Target, a DUF6922 domain-containing protein: MKKLRNSSQKPNLHPKFFWDTDIDKLDWQKAYLAVIARIIERGGQDEIDEIVYFYGYKKVIKAIRDEIHFLPDYAIDDALKFFPELEKEKMHCYLNRKDKPYHWI

Starting antibody Fv, with each chain numbered sequentially: VH: QVQLVQSGAEVKKPGASVKVSCKASGYTFTRYYIHWVRQAPGQGLEWMGYIRPSSGSGKYNEKFRGKATMTSDTSASTAYMELSSLRSDDTAVYYCARHEDSSFAFAYWGQGTTVTVSS VL: DIVMTQSPSTLSASVGDRVTITCKASQDIDDDLAWYQQKPGKAPKLLISDDFKLQSGVPSRFSGSGSGTEFTLTISSLQPDDFATYFCQQGARRPLTFGQGTKLEIK

Computed backbone of the complex, before any changes:
């Protein structure tokens, strides 16, 4: 009944979110920025709760605020709905777009 | 200015239930989780779970599943924890706490609610 | 569950002493550790969290260090106000867990 996980295991996330990846070979700890970004863009509250469980609240919050360099506008909005404690004006994925009128693509 | 003010002490008999309240002020209530922590007499601190006021969902320490029910009322900026089927070993001080912006470290604590279960 | 083990359980020291409290996690918690001070009849007070930063109003004689599984709280020059029980707490994985506490007694 109760799920027990350690840092070497996989998060309980449906493979449909990772259609472009060989999830059996993924290093889930090393890939945390990509996984978090993907779940913010594509997941619901259950998937958000799972990444908070697997990675830890601190790591997830700092990833969204400080480490993820790009999210589309709708995903920034979704991140703020999932984590209303975040402030858009402090998120690097927002500031990097707002503060540079011309960006290399 | 962040404050968490808890309901007063309760004395209950075995088998009863109790509902502890935690009224928040000084911040936007829906922006943070409210955690519950217990401390039995002379004992350490034990995390019981949290409620997310923004969604109404929560997560429980499995030890307290079925014992504790955590809810919130966003219109009153108040979190609740109900303890059911009280036993003498439920005697403890129960704290609500709010975490900091970027971690589950508890920067703000209620004053505690003493629940005493005796016959 | 991640077990947090503090040492020592009780520490007797004199005003002016340098004291160190150790907290060991049963699993790697990276740097997701907090330290609390609790005086009798009061709620715990957060001293240190997030990259070992002191909380507002916490004297500079308090410091924290460590990572992974082993962490320390240091009081560089013990003051009478520091008589209390100290707890570490990990925030890395549910259920969140506290150390059993270290009671600091001033001689």
């Amino acid at each position: 009944m109760k799920k027990l996980r350690n840092s070497s295991q996989k998060p309980n996330l449906h493979p449909k979110f990772f259609w472009d990846t060989d999830i059996d070979k993924l290093d889930w700890q090393k890939a945390y920025l990509a996984v978090i970004a993907r779940i913010i863009e594509r997941g619901g509250q259950d998937e958000i709760d799972e990444i908070v469980y697997f990675y830890g609240y601190k790591k997830v919050i700092k990833a969204i605020r400080d480490e993820i360099h790009f999210l589309p506008d709708y995903a920034i909005d979704d991140a703020l709905k999932f984590f209303p404690e975040l402030e858009k004006e402090k998120m690097h994925c927002y500031l990097n777009r707002k503060d540079k009128p011309y960006h290399w693509i | 200015q962040v404050q968490l003010v808890q309901s007063g002490a309760e004395v209950k008999k075995p088998g009863a239930s109790v509902k502890v309240s935690c009224k928040a002020s000084g911040y936007t209530f829906t922006r943070y989780y409210i955690h519950w922590v217990r401390q039995a007499p002379g004992q350490g601190l034990e995390w019981m779970g949290y409620i997310r006021p923004s969604s109404g969902s929560g997560k429980y320490n499995e030890k307290f599943r079925g014992k504790a029910t955590m809810t919130s009322d966003t219109s009153a900026s108040t979190a609740y924890m109900e303890l059911s089927s009280l036993r003498s070993d439920d005697t403890a001080v129960y704290y609500c706490a709010r975490h900091e912006d970027s971690s589950f470290a508890f920067a703000y604590w209620g004053q505690g609610t003493t629940v005493t279960v005796s016959s | 569950d991640i077990v947090m083990t503090q040492s020592p359980s009780t520490l007797s020291a004199s005003v002016g002493d340098r004291v160190t409290i150790t907290c060991k996690a049963s699993q790697d918690i990276d740097d997701d550790l907090a330290w609390y001070q609790q005086k009798p009849g009061k709620a715990p007070k957060l001293l240190i969290s997030d990259d070992f930063k002191l909380q507002s109003g916490v004297p500079s004689r308090f410091s924290g260090s460590g990572s992974g599984t082993e962490f320390t709280l240091t009081i560089s020059s013990l003051q009478p106000d520091d008589f209390a029980t100290y707890f570490c707490q990990q925030g890395a994985r549910r259920p969140l867990t506290f150390g059993q506490g270290t009671k600091l007694e001033i001689k």

All structures and outcomes here are computed predictions, and none has been tested experimentally.

## Mutant 1: VH S103W

VH S103, in CDR-H3, rests against target K58. With tryptophan here, predicted binding is greatly reduced. The mutant cannot be placed reliably on the target, perhaps because the bulky ring lacks room. The starting design remains the baseline.

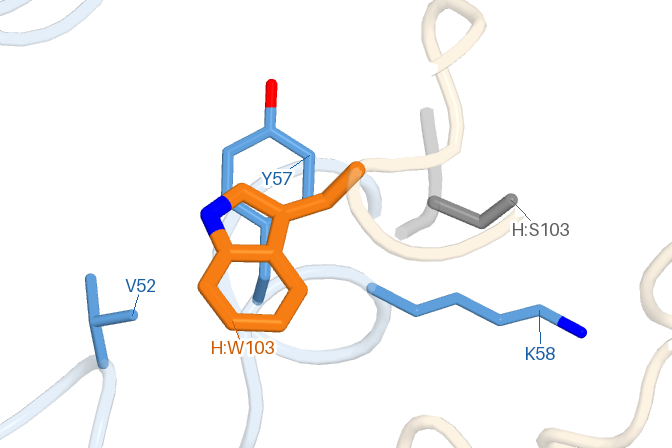
VH S103W overlaid on the baseline pose near target V52, Y57 and K58, with the old side chain gray, the new one orange and target residues blue. Throughout, dashed lines are the polar contacts of just the one model drawn; the description keeps to bonds found in a majority of the models.

## Mutant 2: VH T30R/R52W

VH T30 only grazes target P84, while VH R52 forms a salt bridge with target D49 and hydrogen bonds to Q45 and the F82 backbone. The pair is predicted to be severely damaging. No dependable complex emerges. Tryptophan may fit poorly in this polar site, but either mutation could be responsible.

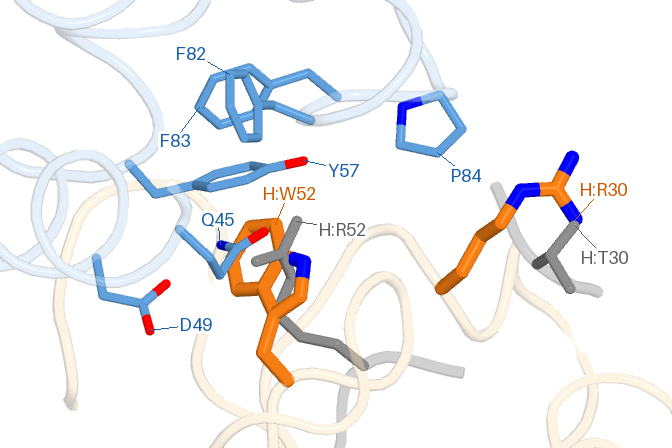
VH T30R/R52W with target Q45, D49, F82 and P84.

## Mutant 3: VH S57Y

VH S57, in CDR-H2, makes no consistent contact with the target. Predicted binding is improved by tyrosine, and this mutant becomes the baseline. The ring lies against target Q45 and D49, probably covering surface that serine cannot reach. VH R52 trades its bonds to target Q45 and D49 for a salt bridge with E85, while VL R94 now pairs with target D49.

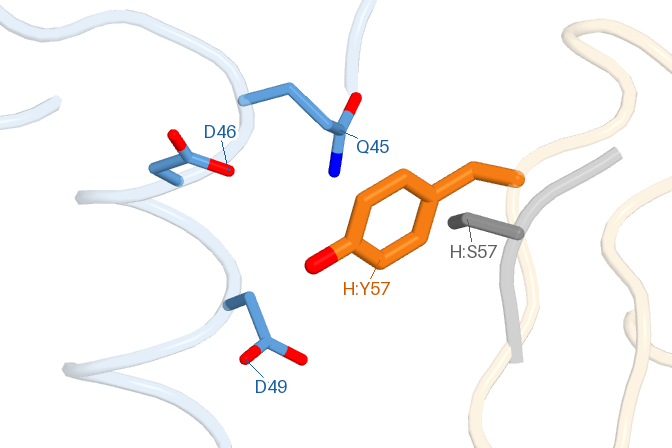
VH S57Y with target Q45, D46 and D49.

## Mutant 4: VH R31K

VH R31, in CDR-H1, hydrogen bonds to the backbone of target P84, E85 and L86 and forms a salt bridge with E87. Lysine is predicted to be tolerated, and the baseline stands. It retains only contact with target P84, which suggests that a flexible, positive side chain can suffice without arginine's particular bonds.

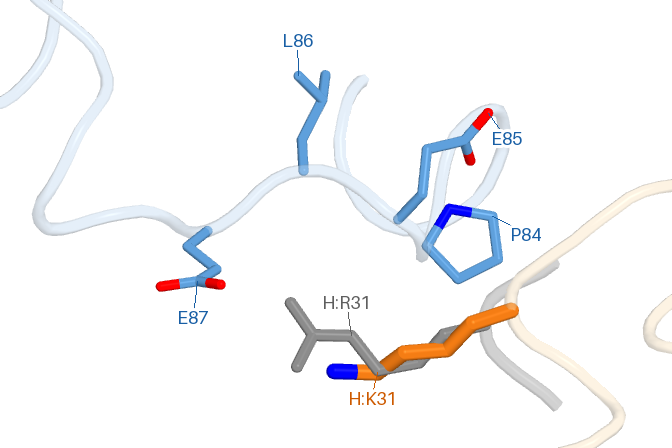
VH R31K beside target P84, E85, L86 and E87.

## Mutant 5: VH S102D

VH S102, in CDR-H3, lightly brushes target Y57, K58, I61 and R65. Aspartate leaves predicted binding essentially unchanged and is not kept. It forms a salt bridge with target R65, but VH S103 and VL D51 lose their interactions with target K58, possibly offsetting the gain.

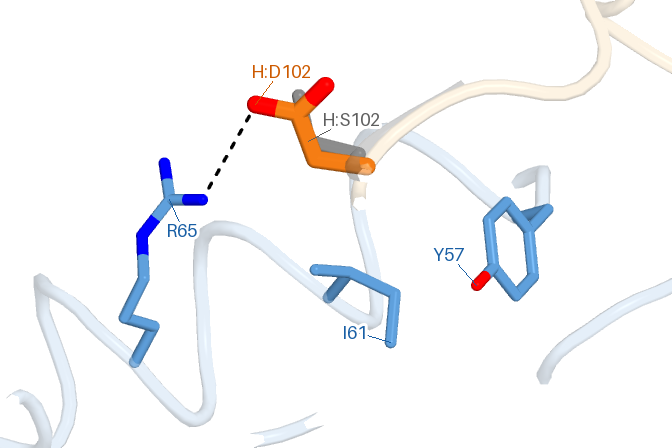
VH S102D with target Y57, I61 and R65.

## Mutant 6: VH R52N/S54L

In the baseline, VH R52 leans on target P84 and pairs with E85, while VH S54 just reaches P84. Together the mutations are predicted to be advantageous, and both are carried forward.

VH N52 hydrogen bonds to the target K81 backbone and still touches P84, and VH L54 settles against K81 and P84. New hydrogen bonds also link VH Y33 to the target F82 backbone and VH S102 to target R65. A short polar residue beside a hydrophobic one plausibly suits this patch of exposed backbone and proline, though their contributions cannot be separated.

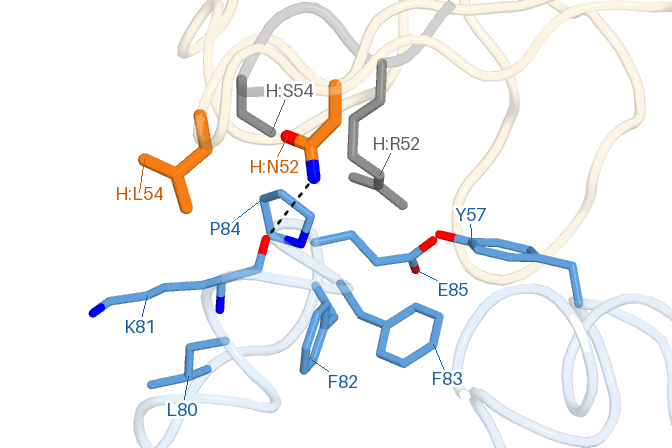
VH R52N/S54L with target K81, F82, P84 and E85.

## Mutant 7: VL R93K

VL R93, in CDR-L3, lies against target Y53 and hydrogen bonds to its backbone. Predicted binding is about unchanged with lysine, so arginine stays. Lysine preserves these contacts and adds a bond to the target F54 backbone, so either long hydrogen-bond donor appears to serve.

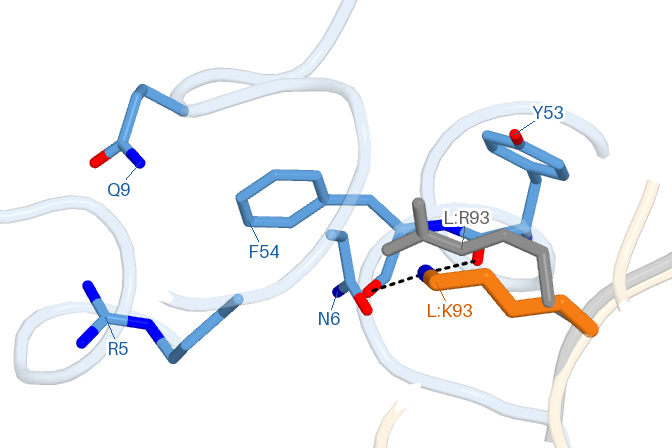
VL R93K near target Y53 and F54.

## Mutant 8: VH F104L/A105V

VH F104 packs against target Y57, whereas VH A105 has no regular partner on the target. The double mutation is predicted to be tolerated but is not adopted. VH L104 still meets target Y57, and VH V105 stays out of the interface. This contact apparently does not require an aromatic ring from the antibody.

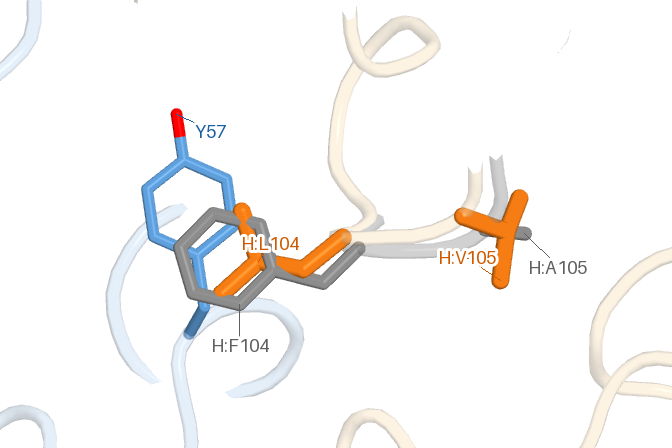
VH F104L/A105V with target Y57.

## Mutant 9: VH S102Y

VH S102 now touches target I61 and hydrogen bonds to R65 and E85. With tyrosine, predicted binding is effectively unchanged, and serine is retained. The ring spreads over target I61, R65 and E85, and the main-chain bond to E85 survives. Added packing may roughly compensate for the lost side-chain hydrogen bonds.

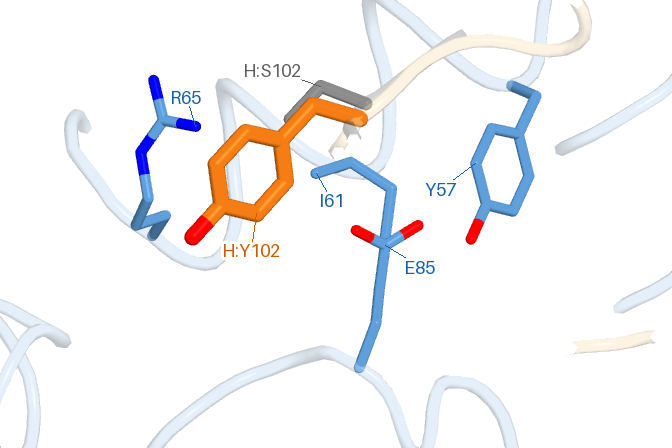
VH S102Y with target Y57, I61, R65 and E85.

## Mutant 10: VH Y33F

VH Y33 contacts target Y57 and P84 and hydrogen bonds to the F82 backbone. Removing its hydroxyl is predicted to be tolerated, leaving the baseline as it is. Phenylalanine loses the bond but keeps the packing, so the ring is probably the more important part.

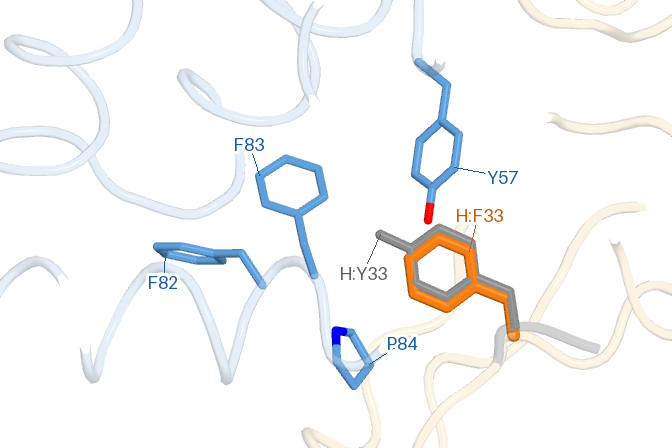
VH Y33F with target Y57, F82, F83 and P84.

## Mutant 11: VH D101I

VH D101, in CDR-H3, sits close to another negative charge, target E85. Isoleucine is predicted to be highly damaging and is dropped. No reliable binding arrangement is found, although the mutation removes an apparent repulsion. The contacts do not explain this; aspartate might help maintain the loop's shape.

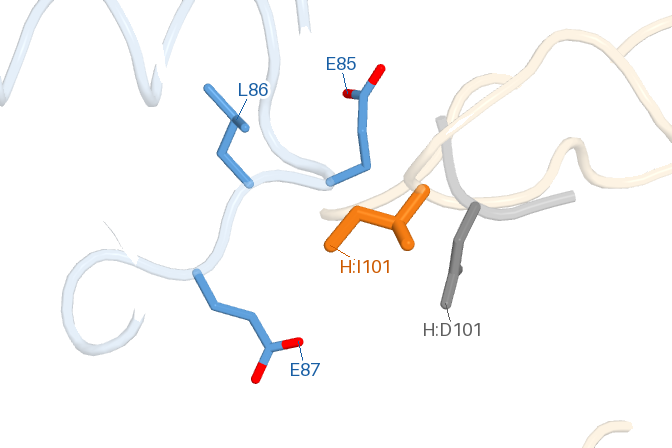
VH D101I near target E85, L86 and E87.

## Mutant 12: VL D30I

VL D30, in CDR-L1, has no persistent target contact. Predicted binding is sharply reduced by isoleucine, so aspartate remains. VL I30 touches target K3 and R5, and VL D31 gains a salt bridge with target K2, while VH R31 loses its bond to target P84 and VL D50 its packing against target K58. Negative charge may suit this basic N-terminal stretch better than a hydrophobic group does.

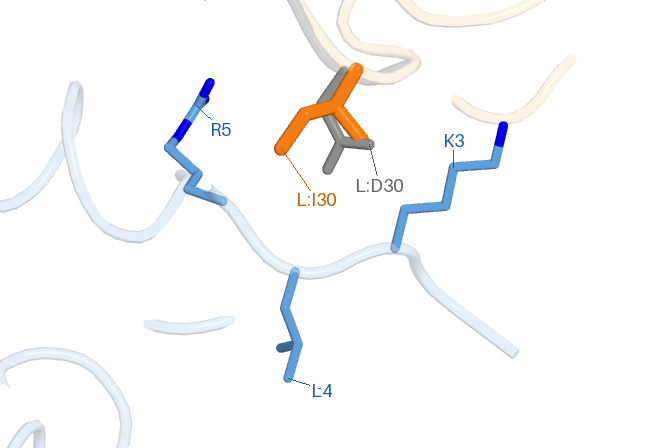
VL D30I near target K3, L4 and R5, with the baseline antibody overlaid on the mutant's pose.

## Mutant 13: VH S55T/VL D32N

VH S55 makes only glancing contact with target K81, as VL D32 does with target K58. Predicted binding is largely unchanged, and neither mutation is kept. VH T55 sits more closely against target K81, VL N32 skims target L4 and K58, and VL D50 loses its salt bridge with K58. Gains and losses may cancel.

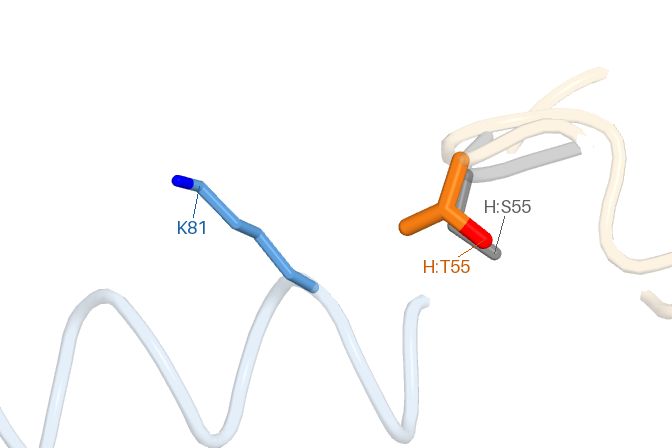
VH S55T beside target K81.

## Mutant 14: VH D101W/VL D28M

VH D101 neighbors the like-charged target E85, and VL D28 scarcely reaches target K3. This pair leaves predicted binding much reduced and is discarded. There is no trustworthy pose to inspect. The result with VH D101I makes position 101 the likelier cause, though VL D28M could contribute.

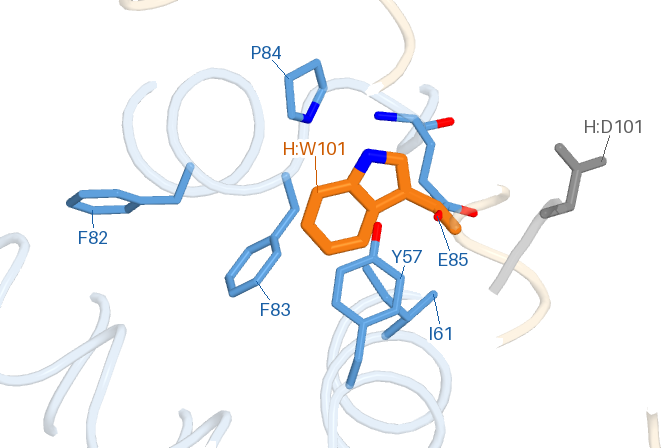
VH D101W overlaid on the baseline pose near target Y57, I61, F83 and E85.

## Mutant 15: VH R31F

In the current baseline, VH R31 hydrogen bonds to the backbone of target P84 and E85, lies along E85 and E87, and forms a salt bridge with E87. Phenylalanine is predicted to be very damaging and is not adopted. At this position only the backbone-to-backbone bond with target E85 persists. Since lysine is tolerated despite losing bonds too, the likely problem is an uncharged, rigid ring beside an acidic loop.

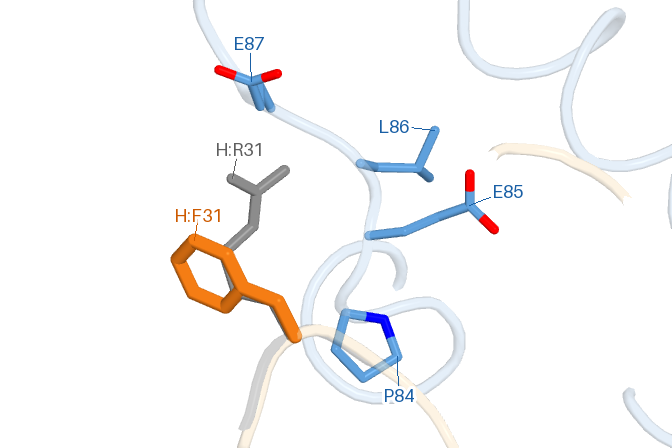
VH R31F with target P84, E85, L86 and E87.

## The resulting design

The best design carries VH R52N/S54L/S57Y. Its predicted binding is greatly improved over the start, and its interface is modelled with confidence.

Final sequence: VH: QVQLVQSGAEVKKPGASVKVSCKASGYTFTRYYIHWVRQAPGQGLEWMGYINPLSGYGKYNEKFRGKATMTSDTSASTAYMELSSLRSDDTAVYYCARHEDSSFAFAYWGQGTTVTVSS VL: DIVMTQSPSTLSASVGDRVTITCKASQDIDDDLAWYQQKPGKAPKLLISDDFKLQSGVPSRFSGSGSGTEFTLTISSLQPDDFATYFCQQGARRPLTFGQGTKLEIK

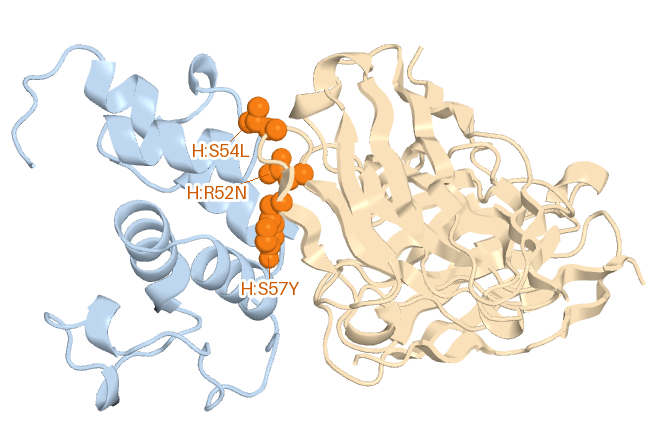
The whole final complex, with the target pale blue, the antibody pale orange and the VH R52N/S54L/S57Y side chains as orange spheres.

## What this target wants

The predictions favor a CDR-H2 that covers more of the target: tyrosine at VH 57 against target Q45 and D49, and asparagine at VH 52 together with leucine at VH 54 against target K81 and P84. Facing the acidic loop at target E85 and E87, they favor a positive residue at VH 31, either arginine or lysine.

In the modelled interface, target Y57 is met by VH H99, an aromatic ring at VH 33 and a hydrophobic side chain at VH 104. Target Y53 is met by VL R94 and a long basic residue at VL 93. Complementary charges pair VH K59 with target D49, and VL D31 and D50 with target K58. VH 102 is permissive, accepting serine, aspartate or tyrosine.

The predictions argue against tryptophan at VH 103, phenylalanine at VH 31 and the VH T30R/R52W combination. They also favor keeping aspartate over hydrophobic replacements at VH 101 and VL 30, even though neither aspartate shows a favorable direct contact with the target.